Engineer: The target is an SRPBCC domain-containing protein from Actinomycetes, possibly just one domain of it: MAEDLLSVSTVVEATPAAVWRVLTDGRSAWWPGMLFEPEVGACLTETWEEDGETLRATGTVVGSDALRRLDFVWSEPHWHGTLAVSIRLASVGSGTEVTVIEQGFTSIDAPSTLLAEHVAGWRFHLDRLVQALRNPNRIPD

The starting design is an 81-residue minibinder: MSEEEIREFLLRRLKKLFGAENVGSVIYFFARRGITPREIAAFLLRQVAPEIKDPELRRRLLEVLEEIVKEIIRRERAEAQ

Modelled complex:
Amino acid sequence: MAEDLLSVSTVVEATPAAVWRVLTDGRSAWWPGMLFEPEVGACLTETWEEDGETLRATGTVVGSDALRRLDFVWSEPHWHGTLAVSIRLASVGSGTEVTVIEQGFTSIDAPSTLLAEHVAGWRFHLDRLVQALRNPNRIPD
Amino acid sequence: MSEEEIREFLLRRLKKLFGAENVGSVIYFFARRGITPREIAAFLLRQVAPEIKDPELRRRLLEVLEEIVKEIIRRERAEAQ
């Protein structure tokens, strides 16, 4: 049975407010190619370079509950539809659990490797977010 | 070594260590997104190496990461010329 949903999470020793600021106002420090305003209806774009060409994923912010949840949909040119992403914050002790849920892989008839690629990608992005919160003036090595 | 050659070196060594069929697709996915061999190595050190229970496998991964760092340093010194 093909997987339709991924979920990855991490716990960071920071308040939900600090995490929210890094997710929204401070995103360029850890995910410079991802651009959007955290308002429902805002356009979302992620750009990257491949073999000298600029490629782009596009989407829309569909939910924004400050300090708790950011939701968007996005697509790449070769997908047969959109994937839905929910980034959720929950207080755990003195820190915050950040959970990413992405779903819709079966609906877009995704290549068999795409879900695993996105799991690795979200783990990478969450690691970069954690490093940005620990060392706000330093580039992770 | 060029950045592409360093990436291929990393890919070859990771496939040998893990035997995972999706290693290639993940590495090239990262490359498509502009993630450098340096960033991949840092990610592996922080998020993957600590999860490896087999001490010999973990040591071998750390050796690969050291080799990558050496090649990155060599490249940076050559470019500063």
């Amino acid at each position: 049975m093909a997987e339709d949903l991924l979920s990855v999470s991490t716990v960071v020793e920071a308040t939900p407010a600090a995490v929210w600021r890094v997710l929204t106002d401070g995103r360029s420090a850890w995910w410079p190619g991802m651009l959007f305003e955290p308002e429902v209806g805002a356009c979302l774009t992620e750009t990257w370079e491949e073999d000298g060409e600029t490629l782009r994923a596009t989407g829309t912010v569909v939910g924004s509950d400050a300090l708790r949840r950011l939701d968007f949909v996005w697509s790449e040119p070769h997908w047969h539809g959109t994937l839905a992403v929910s980034i959720r914050l929950a207080s755990v002790g003195s820190g915050t659990e950040v959970t990413v849920i992405e779903q819709g892989f079966t609906s877009i008839d995704a290549p068999s490797t795409l879900l695993a690629e996105h799991v690795a990608g979200w783990r990478f992005h969450l690691d970069r977010l954690v490093q940005a919160l620990r060392n706000p003036n330093r580039i992770p090595d | 070594m060029s950045e592409e050659e360093i990436r291929e070196f990393l890919l070859r060594r990771l496939k040998k260590l893990f035997g995972a069929e999706n290693v290639g697709s993940v590495i090239y996915f990262f490359a498509r997104r502009g993630i450098t061999p340096r960033e991949i190595a840092a990610f592996l050190l922080r998020q993957v190496a600590p999860e490896i229970k087999d001490p010999e496998l973990r040591r071998r991964l750390l050796e690969v990461l050291e080799e990558i760092v050496k090649e990155i340093i060599r490249r940076e010194r050559a470019e500063a010329q």

Where do they meet?

Analyst: Mainly along a helical stretch of the target from Thr113 to Gln131. Binder Val26, Phe30, Ile35 and Phe43 cover its nonpolar patch around Ala120 and Phe124. On one flank, binder Arg32 and Arg33 reach target Glu46, Trp48, Glu50 and Glu76; on the other, binder Arg46 pairs with target Asp127. All structures and verdicts here come from prediction, with no affinity measured.

Engineer: What happens with p.Val26Arg + p.Arg32His in the binder?

Analyst: The calculation has no real preference, so the start remains the parent sequence. In the binder's second helix, Arg26 touches target Ala116 instead of Ala120. His32 hydrogen-bonds to target Glu50, replacing salt bridges to Glu50 and Glu76.

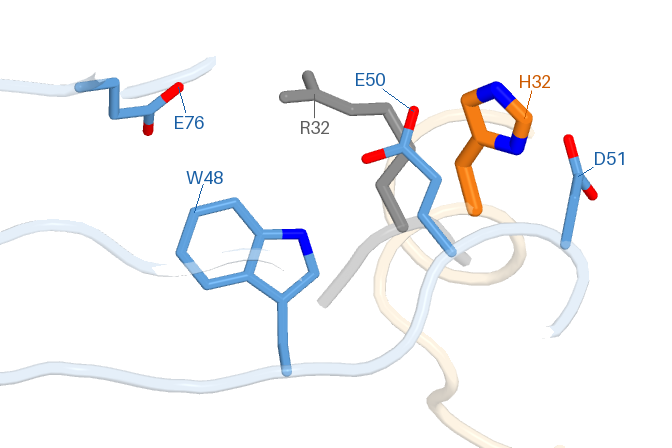
Binder p.Arg32His near target Trp48, Glu50 and Glu76, with the old side chain gray, the new one orange and target residues blue. The close-ups each come from a single predicted structure, whose polar contacts are dashed; the text follows the consensus of the predictions, so the two can differ.

Engineer: And p.Leu11Glu + p.Phe29Tyr?

Analyst: This candidate is strongly favored and becomes the parent sequence. Position 11, in the first helix, has no lasting target contact either way. Tyr29 keeps the ring's contact with target Glu117 but loses His118, while binder Arg32 gains a salt bridge to Glu117. That bridge may help, but neither mutation can be credited alone.

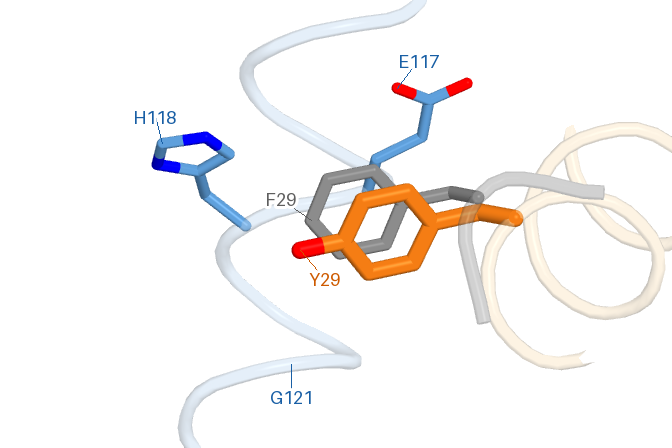
Binder p.Phe29Tyr beside target Glu117, His118 and Gly121.

Engineer: How about p.Leu17Ile + p.Phe18Ile?

Analyst: It comes out about level, and the parent sequence stays. These first-helix residues give up a backbone hydrogen bond to target Arg123 and packing against Ala120, respectively. Binder Phe30 gains contact with target Gly121, perhaps compensating.

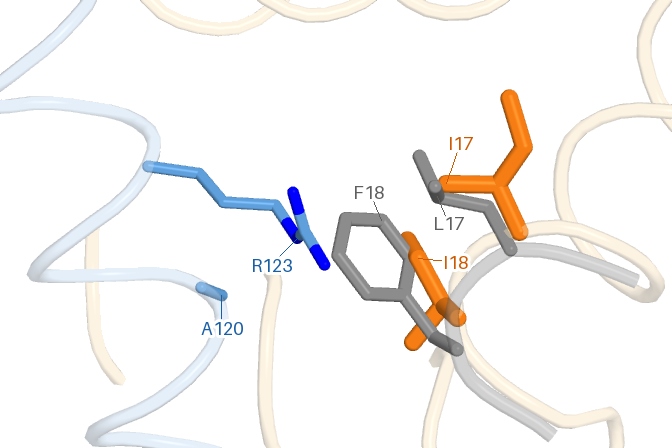
Binder p.Leu17Ile + p.Phe18Ile near target Ala120 and Arg123.

Engineer: What of p.Phe30Leu + p.Lys70Arg?

Analyst: The calculation favors it, and both mutations carry forward. Phe30 rested against target Ala120 and Phe124, whereas Leu30 only grazes them and Gly121. Binder Val26 gains target Ala116, and position 70, in the fourth helix, stays clear of the target. A smaller residue 30 may let the helices settle together.

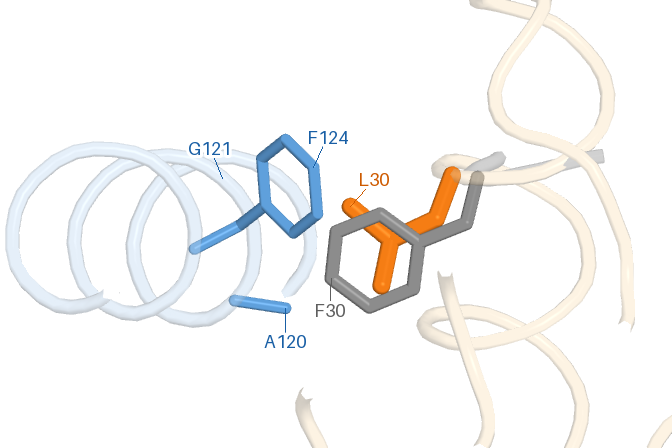
Binder p.Phe30Leu facing target Ala120, Gly121 and Phe124.

Engineer: Where does p.Leu17Phe + p.Arg46Glu land?

Analyst: It is disfavored and dropped. Arg46, in the third helix, lay against target Asp127 and Gln131 and formed a salt bridge with Asp127. Glu46 keeps none of this, plausibly because the acids repel. Phe17 also loses a faint contact with target Arg123.

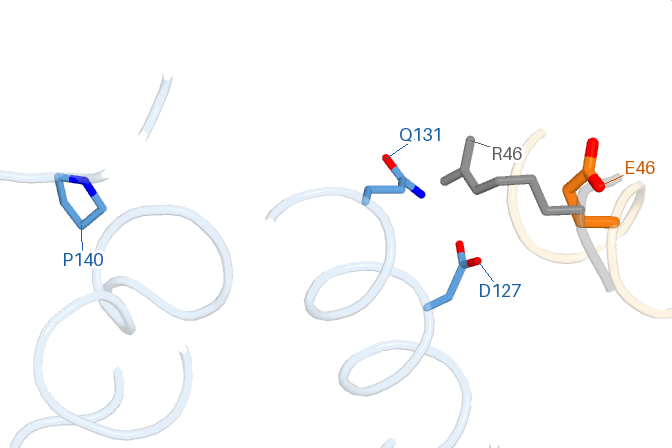
Binder p.Arg46Glu near target Asp127, Gln131 and Pro140.

Engineer: And p.Ser25Asp + p.Tyr29Phe?

Analyst: The calculation disfavors this pair. Asp25, in the second helix, brushes target Thr113 and Glu117, bringing like charges together where serine was neutral. Phe29 keeps target Glu117 but loses His118, which Tyr29 touches in this parent sequence. Binder Phe18, Asn22 and Val26 also lose contacts, so the cause is uncertain.

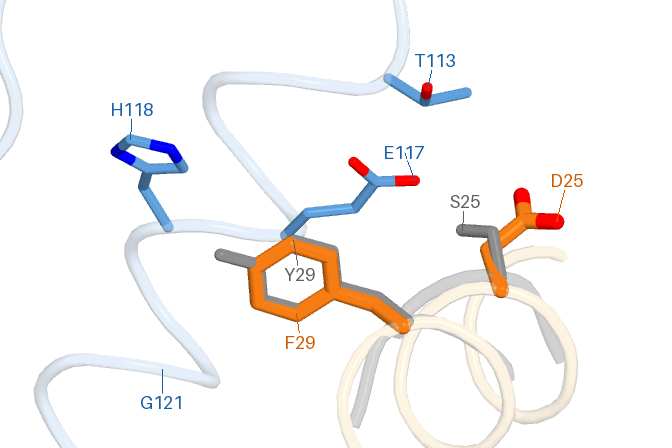
Binder p.Ser25Asp + p.Tyr29Phe beside target Thr113, Glu117 and His118.

Engineer: What does p.Phe43Trp + p.Gln47Lys do?

Analyst: It is disfavored. In the third helix, Trp43 keeps phenylalanine's contacts with target Arg123, Phe124 and Asp127 and adds a hydrogen bond to Asp127. Lys47 trades a hydrogen bond to target Arg123 for a salt bridge to Asp127. Binder Arg46 loses its own bridge there, so the newcomers may be displacing a better partner.

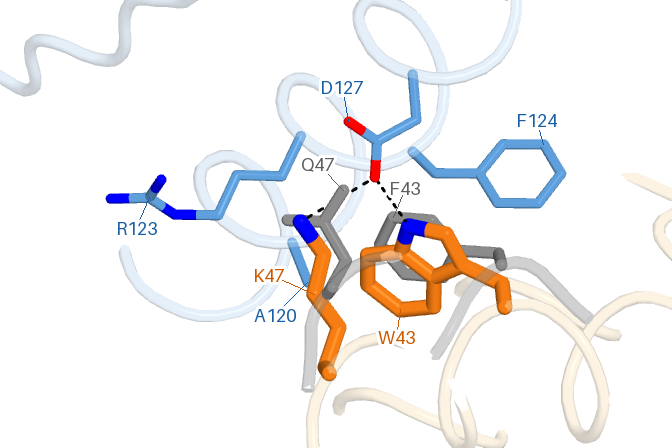
Binder p.Phe43Trp + p.Gln47Lys around target Arg123, Phe124 and Asp127.

Engineer: How does p.Arg33Met + p.Arg46His fare?

Analyst: The calculation strongly disfavors it. No reliable bound arrangement emerges, so new contacts cannot be read. Arg33 had paired with target Glu46 and Glu76 and leaned on Trp48, while Arg46 held target Asp127. Removing positive charge from both flanks probably leaves the binder poorly anchored.

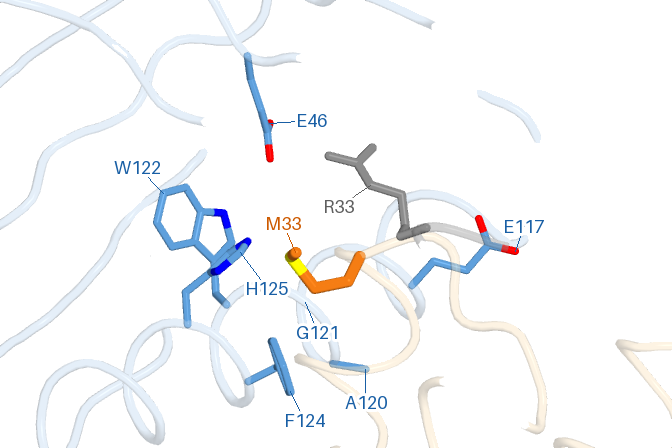
Binder p.Arg33Met, overlaid on the parent sequence's pose, with target Glu46, Phe124 and His125.

Engineer: What about p.Lys16Ala + p.Val26Gly?

Analyst: This one is favored and becomes the parent sequence. Position 16, in the first helix, makes no persistent target contact. Val26 sat against target Ala116 and Ala120, while Gly26 just skims Ala120. Binder Leu17, Tyr29 and Leu30 now pack against target Arg123, Gly121 and Ala120, respectively. Glycine usually destabilizes helices, but here it may allow a closer approach.

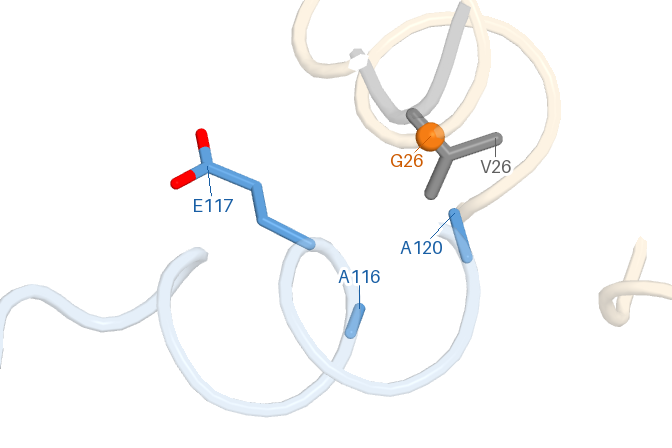
Binder p.Val26Gly opposite target Ala116, Glu117 and Ala120.

Engineer: And p.Arg33Tyr + p.Phe43Met?

Analyst: It is disfavored by the calculation. Tyr33 keeps contact with target Trp48 and hydrogen-bonds to Trp31, Glu46 and His125, but cannot reproduce arginine's salt bridge to Glu46. Met43 retains target Phe124 and Asp127 while losing Arg123. The added hydrogen bonds apparently do not repay the lost charge or ring.

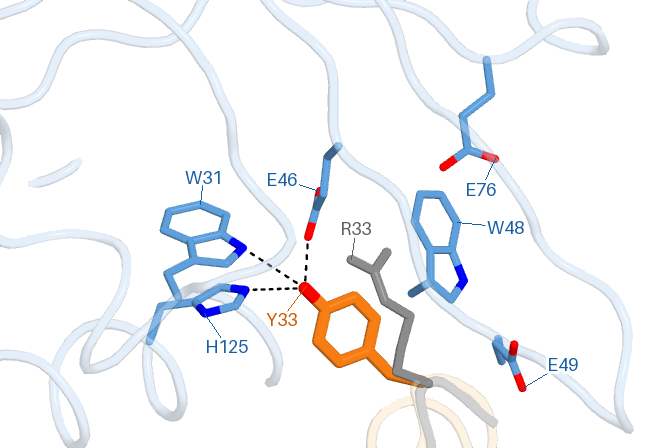
Binder p.Arg33Tyr among target Trp31, Glu46, Trp48 and His125.

Engineer: What comes of p.Glu4Lys + p.Tyr29Phe?

Analyst: It is neither favored nor disfavored, so the parent sequence stands. Position 4, in the first helix, stays off the target, and Phe29 meets target Glu117 and Gly121 just as tyrosine does. The hydroxyl seems dispensable here, which cautions against crediting it with the earlier gain.

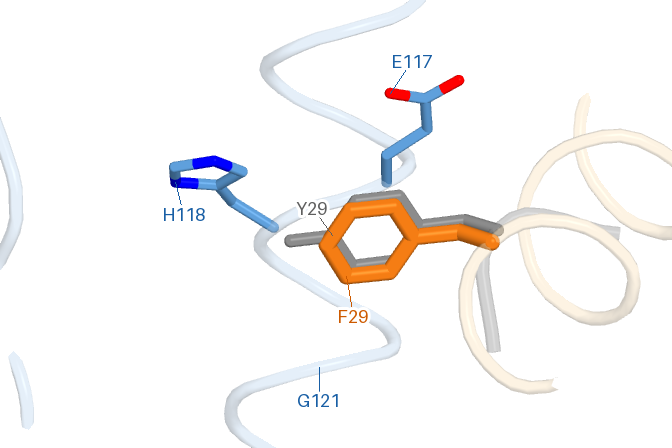
Binder p.Tyr29Phe beside target Glu117, His118 and Gly121.

Engineer: How about p.Leu30Phe + p.Arg46Glu?

Analyst: This candidate is heavily disfavored. Binder Glu46 again forfeits target Asp127 and Gln131. Phe30 touches target Ala120 and Phe124, as leucine does, so any cost from its bulk is not evident in the contacts.

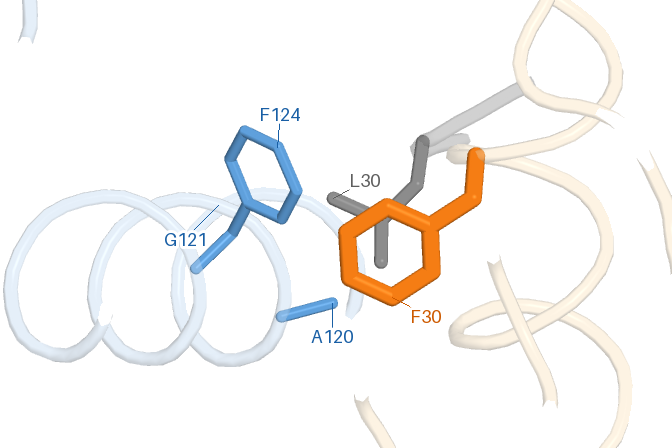
Binder p.Leu30Phe facing target Ala120, Gly121 and Phe124.

Engineer: And p.Leu17Tyr + p.Gly26Trp?

Analyst: The calculation disfavors it. Tyr17 loosens leucine's contact with target Arg123, while Trp26 presses against Ala120 and Arg123. Binder Phe18, Asn22 and Tyr29 lose target Ala120, Ala116 and Gly121, respectively, suggesting that the rigid ring props the helices apart.

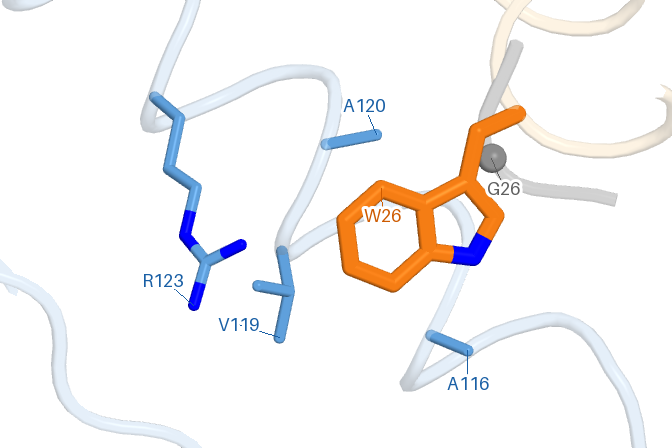
Binder p.Gly26Trp against target Ala116, Ala120 and Arg123.

Engineer: What happens with p.Tyr29Phe + p.Leu30Phe?

Analyst: It is strongly disfavored. Phe29 keeps target Glu117 but loses Gly121, and Phe30 retains leucine's partners, target Ala120 and Phe124. Since Phe29 was tolerated in this parent sequence, crowding by Phe30 is the likelier cause, though the rings may act together.

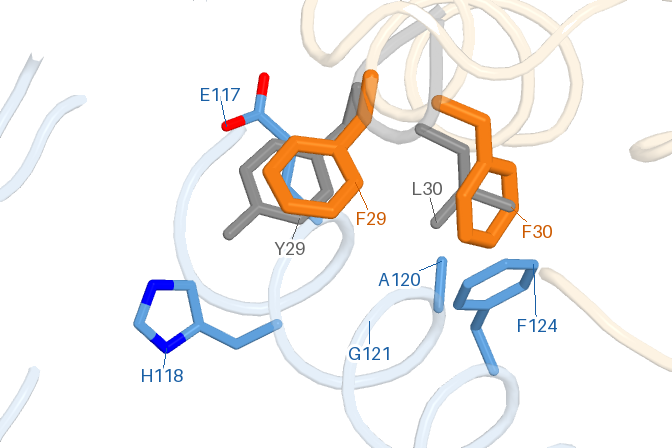
Binder p.Tyr29Phe + p.Leu30Phe along target Glu117, Ala120, Gly121 and Phe124.

Engineer: How does p.Gly26Ala + p.Val48Ile compare?

Analyst: The calculation is indifferent, leaving the parent sequence in place. Ala26 grazes target Ala120 as glycine does, although binder Tyr29 loses target Gly121. Binder position 48, in the third helix, stays off the target. A methyl group seems to fit at 26.

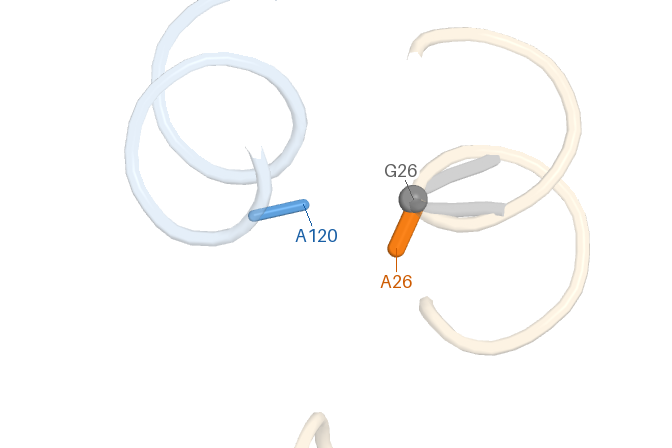
Binder p.Gly26Ala opposite target Ala120.

Engineer: And p.Phe18Met + p.Gln47Arg?

Analyst: The pair is disfavored. Met18 loses the ring's contact with target Ala120. Gln47 lightly touched target Asp127, whereas Arg47 sits near target Arg123, where repulsion is plausible. Binder Leu17, Asn22 and Tyr29 shed contacts too.

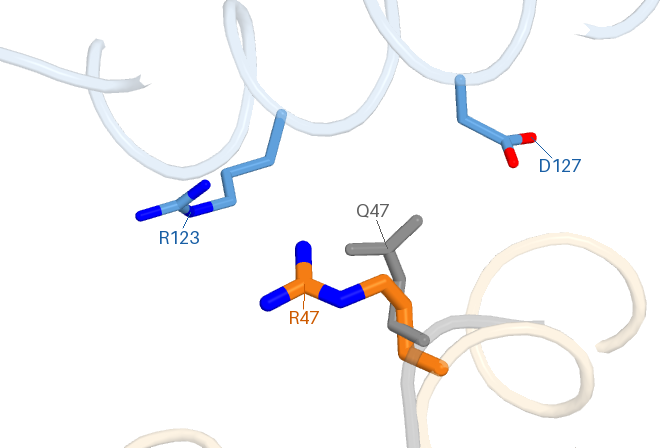
Binder p.Gln47Arg near target Arg123 and Asp127.

Engineer: What about p.Phe18Arg + p.Tyr29Met?

Analyst: The calculation disfavors it sharply. Arg18 leaves target Ala120 and makes a backbone hydrogen bond to Arg123, but brings positive charges together. Met29 keeps target Glu117 and swaps Gly121 for Ala120, which binder Leu30 loses. Repulsion and the missing rings could each contribute.

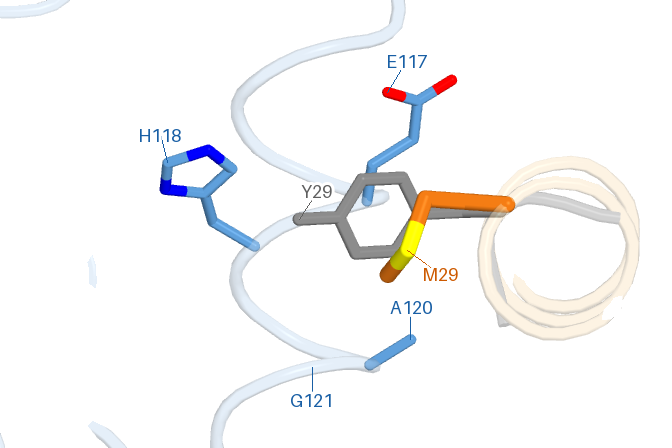
Binder p.Tyr29Met beside target Glu117, Ala120 and Gly121.

Engineer: Which design is best overall?

Analyst: The one carrying p.Leu11Glu + p.Lys16Ala + p.Val26Gly + p.Phe29Tyr + p.Phe30Leu + p.Lys70Arg, strongly favored over the start and with a confidently predicted interface: MSEEEIREFLERRLKALFGAENVGSGIYYLARRGITPREIAAFLLRQVAPEIKDPELRRRLLEVLEEIVREIIRRERAEAQ

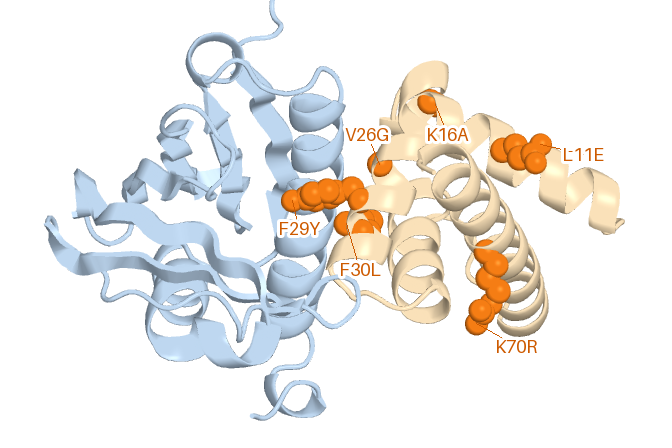
The whole final complex, with the target pale blue, the binder pale orange and side chains that differ from the start as orange spheres.

Engineer: So what does this target want from a binder?

Analyst: The predictions favor a close fit at target Ala120 and Gly121: glycine or alanine at binder position 26, an aromatic ring at 29 and leucine at 30. Binder Leu17, Phe18, Ile35 and Phe43 complete the packing around target Ala120, Arg123 and Phe124. On the flanks, they favor binder Arg33 facing target Glu46 and binder Arg46 facing target Asp127. Binder Arg32 bridges target Glu50 and Glu117, though histidine was tolerated there in the starting design.

They argue against tryptophan at binder position 26, phenylalanine at 30, acids at 25 or 46, and positive charges at 18 or 47, near target Arg123. Because the mutations came in pairs, these preferences remain inferences.